# Ten1 minibinder: interface variants

The target is the Ten1 protein from Candida, and the sequence shown may be one domain of it. Ten1 belongs to a protein complex that helps maintain chromosome ends.

Target (Ten1): MILVIFFPYEFNRNQHQINGYLHYKSRAMTHIVVSPSLLPELLPKASANSPKHIRLFCQILSYEPSRFMLTVGKVPMLSNVDNDPIDINVKELLATSTSSLSFEVGDVIEIDGCFNGRKVEPISICEMQWSDVTIEKLQVLDYMSDMKPL

Starting minibinder, 75 residues: SEKEERKKELKEQYKKTKYIKKYGPSFLSNLDEPIPFVEDDDDGGEKVVSVKAKDLGKWAEKRMKKIEKKLKKLQ

The predicted pose of the binder on its target:
Amino acid sequence: MILVIFFPYEFNRNQHQINGYLHYKSRAMTHIVVSPSLLPELLPKASANSPKHIRLFCQILSYEPSRFMLTVGKVPMLSNVDNDPIDINVKELLATSTSSLSFEVGDVIEIDGCFNGRKVEPISICEMQWSDVTIEKLQVLDYMSDMKPL
Amino acid sequence: SEKEERKKELKEQYKKTKYIKKYGPSFLSNLDEPIPFVEDDDDGGEKVVSVKAKDLGKWAEKRMKKIEKKLKKLQ
Repeated sequence: MILVIFFPYEFNRNQHQINGYLHYKSRAMTHIVVSPSLLPELLPKASANSPKHIRLFCQILSYEPSRFMLTVGKVPMLSNVDNDPIDINVKELLATSTSSLSFEVGDVIEIDGCFNGRKVEPISICEMQWSDVTIEKLQVLDYMSDMKPL
Repeated sequence: SEKEERKKELKEQYKKTKYIKKYGPSFLSNLDEPIPFVEDDDDGGEKVVSVKAKDLGKWAEKRMKKIEKKLKKLQ
């Protein structure tokens, strides 16, 4: 009775705050990703206990508002063959965003988030302006995401 | 041959690295977090090097020189 039993809100809040803080600290670096379906292959050490921070550049393929489900794929300029799409739940992002987010099919976006080995947890999403979406700049991202040791 | 395949891989890495040197710093100037790259160390292992966008030019130039040395050894 004395301790935490009667402060469940404070216990849950403290656990949530600690987990959030630890995720921010583990984001000392960020992985550039242009192939959403290849995330498990690209980041095989990602897990719930060791999430990897990512910057994912992708194209919106669909959005289902009733399920908060955003479906994204590789930007077509980078490949003649589409990669398999992935689904990203944006419920927490929409609940915490201070700006109005709109998800239009075809938009090229940058997702700042974490990959936990199974799914992407988005922190923020920005739409890229079409004038900034060039093959030269997108190719830089592709090369950086696939940079191999010598 | 294995030697020729290695030369082709190194030449491809050189071209990609040169492209990053040219476009990377300006395109990623708004990215605050450093970007990890896996590199060889001299003892045959691998290490992770974190590079800020502003330093991509210096990183790329150092990597290009390393590729040139490796290509020279394969002649």

Every structure and every outcome described here was computed; nothing was measured.

## The site

The binder covered two neighbouring parts of Ten1. One was a target helix running from Glu136 to Asp146, followed by a tail from Met147 to Leu150. The other was a strand edge around Met29, Thr30, His31 and Ile32, with the charged residues Arg55 and Asp112 nearby. The site therefore mixed greasy surface, exposed backbone and charge.

In the starting design, binder helix 1 lay along the target helix through Tyr19, Ile20, Tyr23 and Phe27. The loop and first strand of the binder, residues 28 to 40, ran past the target's strand edge and on towards its tail. Binder helix 2 reached the tail through Trp59, Arg63, Ile67 and Lys70. Each variant below was compared with the parent sequence, meaning the best design up to that point.

## Pro36 to Ala

Pro36 sat in binder strand 1, against target Met29 and His31. The mutation replaced its ring with a single methyl group.

This variant was a better predicted binder and became the parent sequence. Ala36 kept both neighbours and added a backbone-to-backbone hydrogen bond with target Thr30. Proline has no backbone N–H, so its removal probably made the strand edge easier to pair with.

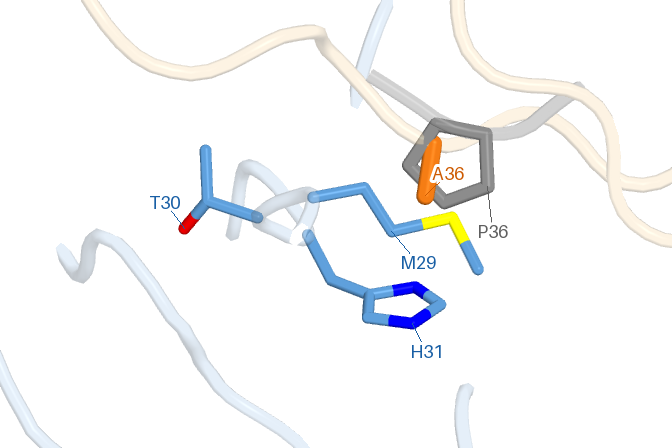
Close-up of Pro36 to Ala beside target Met29, Thr30 and His31, with the old side chain in gray, the new one in orange and the target residues in blue. Throughout, dashed lines are the polar contacts of just the one model drawn; the text goes by what most predictions agree on, which may be fewer bonds.

## Phe27 to Ile with Glu39 to Arg

Phe27, near the end of helix 1, lay against target Glu136, Lys137 and Val140, and its backbone hydrogen-bonded to Lys137. Glu39, in a loop, only grazed target Pro149. One mutation swapped an aromatic ring for a branched aliphatic chain; the other reversed a charge.

The pair was expected to hurt binding badly, so the parent sequence stayed. Ile27 lost contact with Val140 and the backbone bond to Lys137, Arg39 remained at the margin, and the whole binder settled differently. Loss of the aromatic ring may have contributed, but the two mutations were not separated.

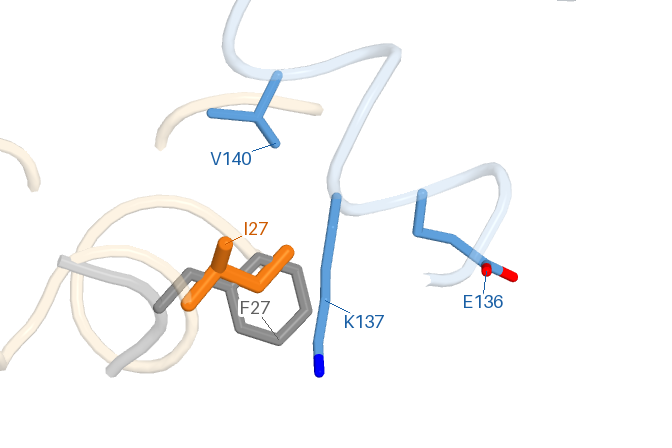
Close-up of Phe27 to Ile beside target Glu136, Lys137 and Val140.

## Phe27 to Tyr with Lys70 to Ile

The same Phe27 was changed again, this time keeping the ring and adding a hydroxyl. Lys70, in helix 2, rested against target Leu150 and was replaced by a shorter, uncharged side chain.

This was a far poorer predicted binder, and the parent sequence was kept. Tyr27 touched the same three target residues as Phe27, but its backbone bond to Lys137 was gone, and Ile70 hardly reached Leu150. A polar hydroxyl in a mostly greasy spot may have been costly, though the weakened contact at position 70 could equally have mattered.

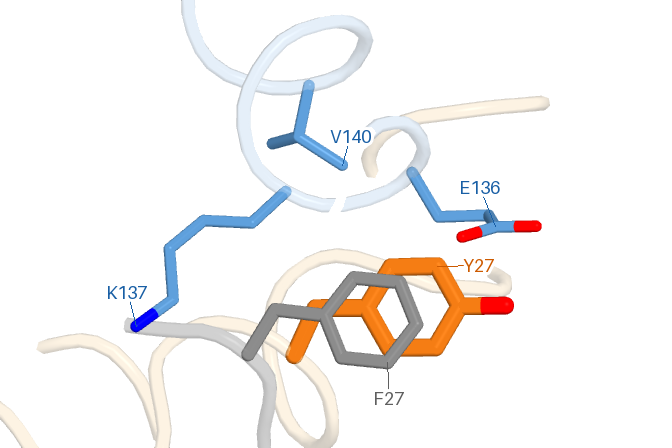
Close-up of Phe27 to Tyr beside target Glu136, Lys137 and Val140.

## Ile35 to Pro

Ile35, in strand 1, sat between target Ile32 and Met144, linking the two halves of the site. The mutation put a proline there.

Binding was predicted to suffer greatly, and the parent sequence did not change. Pro35 still touched Ile32 and Met144, so the loss did not come from missing those neighbours. Nearby, however, the salt bridge between binder Glu33 and target Arg55 disappeared, as did the Phe27 backbone bond to Lys137. The likeliest explanation is that proline's stiff backbone disturbed the segment around it.

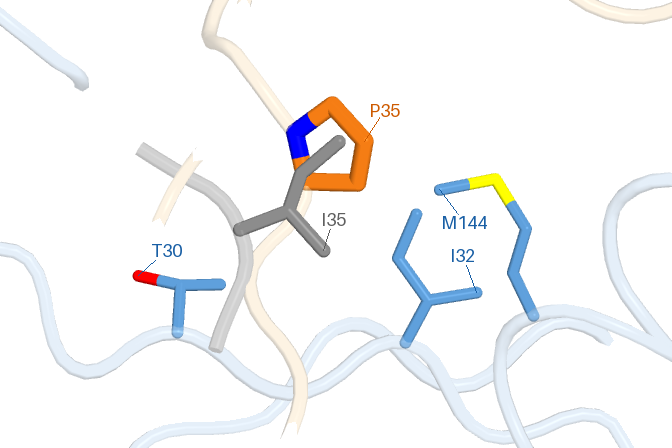
Close-up of Ile35 to Pro beside target Thr30, Ile32 and Met144.

## Val48 to Ile

Val48, in binder strand 2, rested against target Met29. The mutation lengthened it by one carbon.

No real change was predicted, and the parent sequence stood. Ile48 met the same methionine and nothing more, which suggests that the extra carbon found no new surface to cover.

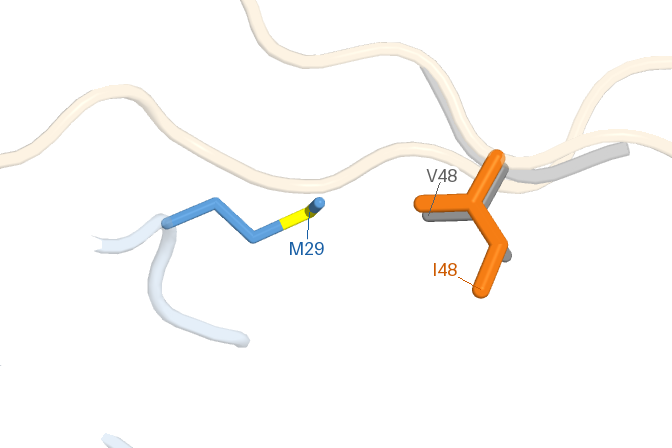
Close-up of Val48 to Ile beside target Met29.

## Phe37 to Trp with Glu46 to Pro

Phe37, in strand 1, lay against target Met144 and Met147. Glu46, in a loop, touched target Pro149. The first became a larger aromatic, the second a proline.

The double variant was a poorer predicted binder, so neither mutation was carried forward. Trp37 held both methionines, while Pro46 lost its contact with the target. The salt bridge between binder Lys16 and target Asp146 also vanished, a plausible part of the cost. Which mutation was responsible remains open.

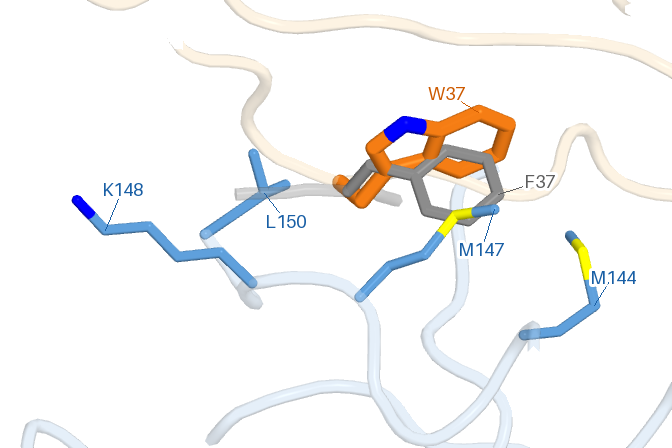
Close-up of Phe37 to Trp beside target Met144, Met147, Lys148 and Leu150.

## Tyr23 to Asn with Val38 to Pro

Tyr23, in helix 1, rested against target Val140. Val38, in strand 1, touched target Pro149. The mutations introduced a small polar side chain in the helix and a proline in the strand.

Together they were expected to help, and both entered the parent sequence alongside Ala36. Asn23 nearly lost touch with Val140, but Pro38 lay along Met147, Lys148 and Pro149. The side chain of binder Gln13 now hydrogen-bonded to the backbone of Asp146 and Lys148. Broader contact with the target's tail probably outweighed what was given up at position 23, though neither mutation was modelled alone.

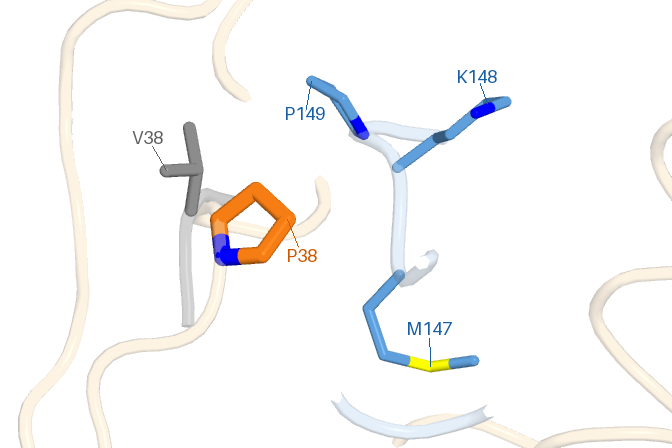
Close-up of Val38 to Pro beside target Met147, Lys148 and Pro149.

## Glu5 to Lys

Glu5, early in helix 1, had no lasting contact with the target. The mutation reversed its charge.

Predicted binding was essentially unchanged, and so was the parent sequence. Lys5 did not reach the target either, which fits the flat result.

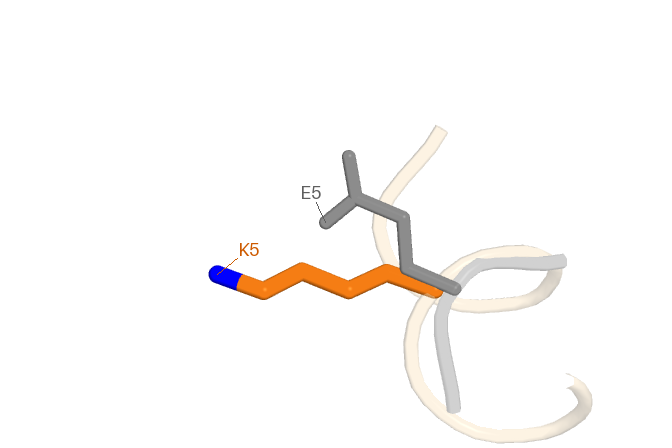
Close-up of Glu5 to Lys, with no target residue near enough to be drawn.

## Lys16 to Arg with Phe37 to Leu

Lys16, in helix 1, touched target Tyr143 and Met147 and formed a salt bridge with Asp146. Phe37 still covered Met144 and Met147. One mutation kept the positive charge; the other kept a greasy side chain but removed the ring.

The outcome was about level with the parent sequence, which was retained. Arg16 preserved the salt bridge and the Tyr143 contact, and Leu37 kept only Met144. Gln13 lost its bonds to the tail, while binder Leu56 gained contact with Met144. Retaining charge at one position and greasiness at the other may explain why so little changed overall.

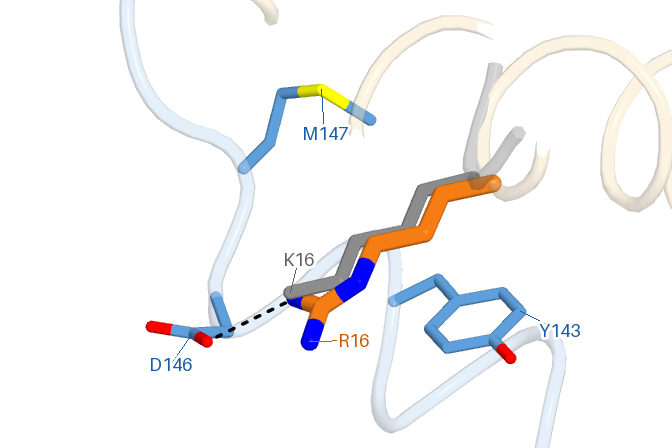
Close-up of Lys16 to Arg beside target Tyr143, Asp146 and Met147.

## Lys15 to Phe with Asn30 to Leu

Neither Lys15, in helix 1, nor Asn30, in a loop, had a lasting contact with the target. Both were replaced by greasy residues.

The variant was predicted to bind about as well as before, and the parent sequence remained. Phe15 now lay against target Tyr143, but Leu30 found no partner, and binder Glu33 lost its contact with His53. The added aromatic contact brought no visible benefit; the contacts do not show why.

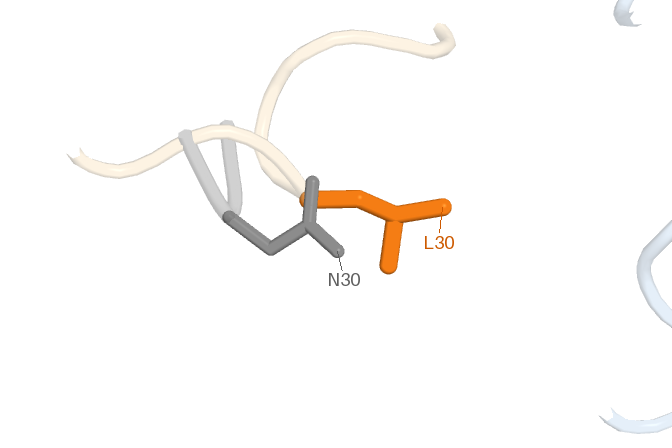
Close-up of Asn30 to Leu, with no target residue near enough to be drawn.

## Phe37 to Asp with Asp40 to Ile

Phe37 lay against Met144 and Met147, as before. Asp40, in the following loop, touched target Leu150 and shared a backbone-to-backbone hydrogen bond with it. The mutations put an acid in strand 1 and a greasy residue in the loop.

This was a far poorer predicted binder, and the parent sequence was left as it was. Both positions lost their target contacts, and the binder moved to a different placement. A charged side chain is a poor match for two methionines, which probably contributed, but the change at position 40 cannot be excluded.

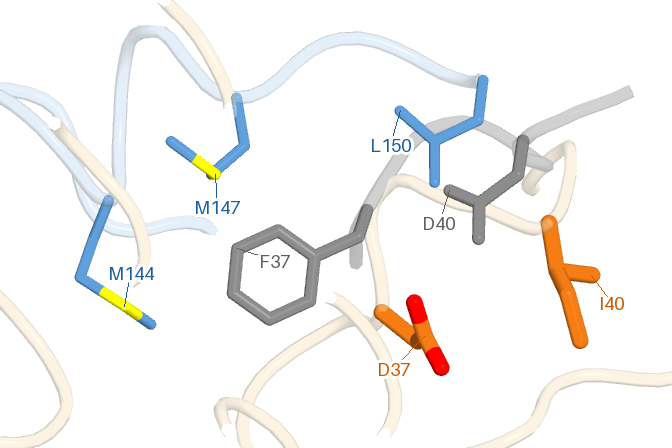
Close-up of Phe37 to Asp and Asp40 to Ile beside target Met144, Met147 and Leu150.

## Gln13 to Glu with Asp40 to Glu

Gln13, in helix 1, used its side chain to hydrogen-bond to the backbone of Asp146 and Lys148. Asp40 held Leu150 as described above. Both became glutamate.

Little difference was predicted, and neither mutation was adopted. Glu13 kept the bond to Lys148 but not the one to Asp146, and Glu40 still touched Leu150 without the backbone bond. Lys16 gained a bond to the backbone of Asp146, so small losses and gains may have balanced.

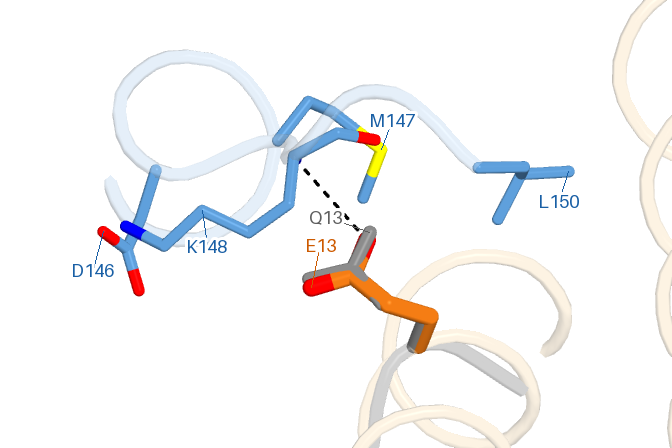
Close-up of Gln13 to Glu beside target Asp146, Met147, Lys148 and Leu150.

## Ser50 to Ala

Ser50, in strand 2, rested against target Met29. The mutation removed its hydroxyl.

Predicted binding held steady, as did the parent sequence. Ala50 kept the Met29 contact, suggesting that the hydroxyl contributed little there.

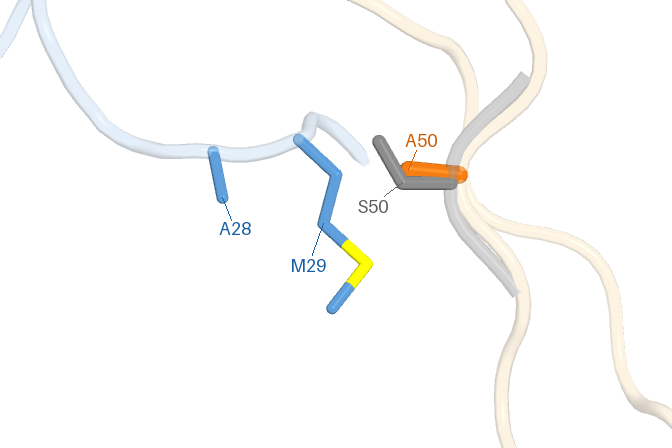
Close-up of Ser50 to Ala beside target Ala28 and Met29.

## Leu28 to Ile

Leu28, in the loop after helix 1, touched target Met144. The mutation changed only where the side chain branches.

The two versions were predicted to be nearly equivalent, so Leu28 stayed. Ile28 met the same methionine, in keeping with its equal size and greasiness.

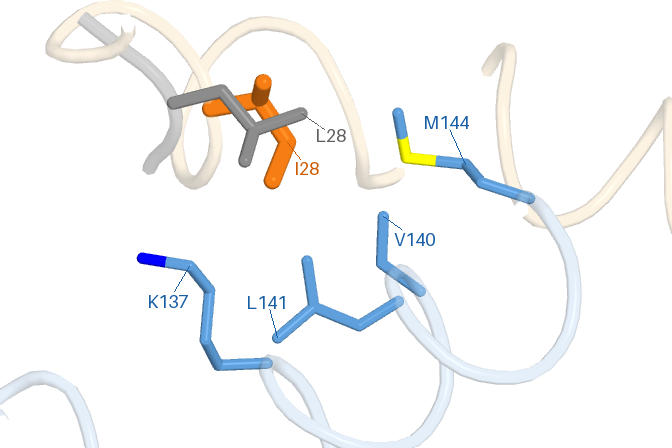
Close-up of Leu28 to Ile beside target Lys137, Val140, Leu141 and Met144.

## Glu9 to Phe

Glu9, in helix 1, had no lasting contact with the target. The mutation gave it a large aromatic side chain.

Again there was no clear shift in predicted binding, and the parent sequence was unchanged. Phe9 did reach target Lys148, while Gln13 moved its packing from Lys148 to Leu150. The new contact may simply have replaced an old one.

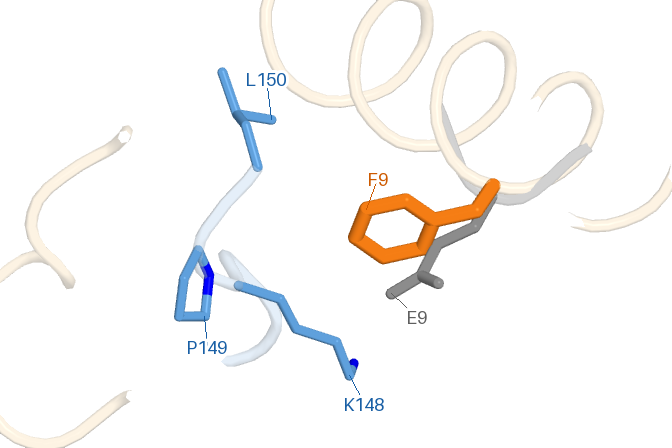
Close-up of Glu9 to Phe beside target Lys148, Pro149 and Leu150.

## Pro34 to Lys with Pro38 to Ile

Pro34, in the loop before strand 1, touched target Met29 and shared a backbone-to-backbone hydrogen bond with Thr30. Pro38 lay along Met147, Lys148 and Pro149. Both prolines were removed, one for a long charged chain and one for a greasy one.

The pair was expected to hurt severely, and the parent sequence kept both prolines. Lys34 made only loose contacts around the target strand and lost the bond to Thr30; Ile38 kept only Pro149. The binder also shifted as a whole. Weaker anchoring at both ends of the strand is a reasonable inference, with the blame undivided.

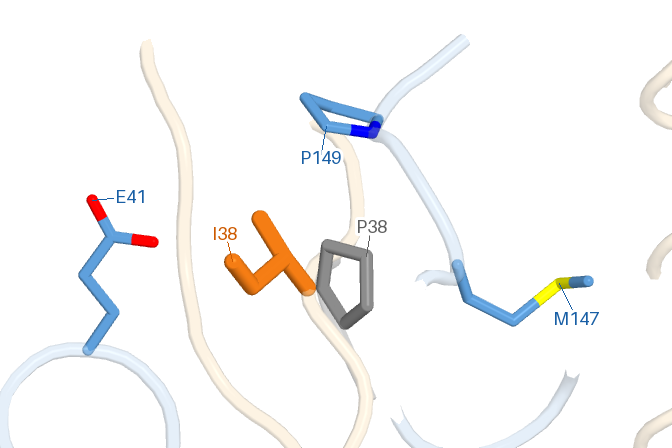
Close-up of Pro38 to Ile beside target Glu41, Met147 and Pro149, with the parent binder laid onto the new placement.

## Leu31 to Ile with Asp42 to Glu

Leu31, in the loop, rested against target Arg55. Asp42, in a later loop, just brushed target Pro149. Both mutations were conservative, one in shape and one in length.

The result was a near tie, and the parent sequence stayed in place. Ile31 had only light contacts, spread over several residues including Thr30 and Arg55, and Glu42 lost touch with the target. Since greasiness and charge were both preserved, a small effect is unsurprising.

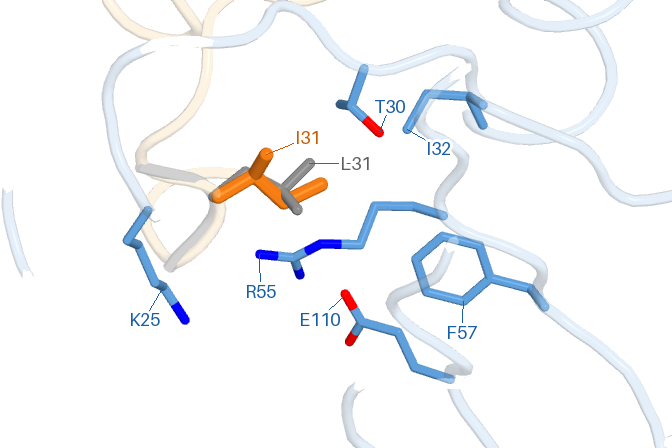
Close-up of Leu31 to Ile beside target Lys25, Thr30, Ile32, Arg55, Phe57 and Glu110.

## The best design

The best design was the parent sequence carrying Pro36 to Ala, Tyr23 to Asn and Val38 to Pro. It was a far better predicted binder than the starting design.

Final minibinder: SEKEERKKELKEQYKKTKYIKKNGPSFLSNLDEPIAFPEDDDDGGEKVVSVKAKDLGKWAEKRMKKIEKKLKKLQ

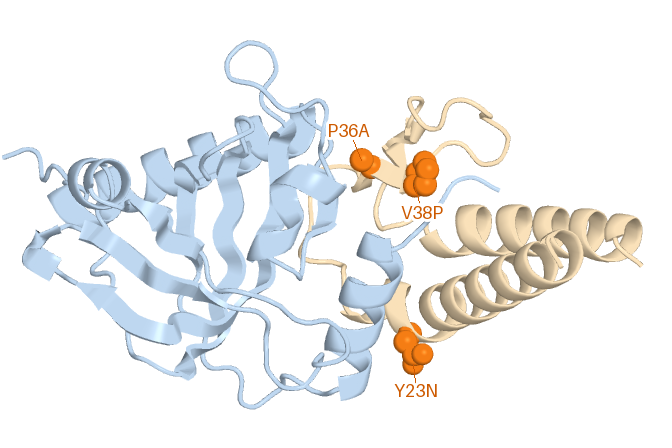
The whole final complex, with the target in pale blue, the binder in pale orange and the side chains that differ from the start shown as orange spheres.

## What this target wants from a binder

The predictions favor a binder that covers the target helix and tail with greasy side chains while pairing its backbone with the strand edge at Thr30. At binder position 27, they favor phenylalanine against Lys137 and Val140; isoleucine and tyrosine both came with large predicted losses, though each had a companion mutation. Position 37 should stay greasy to suit Met144 and Met147. Leucine was tolerated there alongside Lys16 to Arg, while tryptophan and especially aspartate appeared in poorer pairs.

Along binder strand 1, alanine is favored at position 36, next to Thr30. Proline looks useful at 38, beside the tail, and probably at 34, but the evidence for both comes from paired mutations. At 35, proline is the clearest thing to avoid, because that mutation was modelled alone.

Charge should face its opposite. A positive side chain at position 16 suits target Asp146, and Glu33 suits Lys25 and Arg55, despite lying near the acidic Asp112. A polar side chain at position 13 can hold the tail's backbone, though glutamine was not clearly better than glutamate.

Positions 28, 48 and 50 accepted small, conservative changes without clear gain. New greasy contacts from positions 9 and 15 did not improve the prediction either, so extra contact alone is a weak guide. The predictions favor protecting the strand pairing and the greasy core first.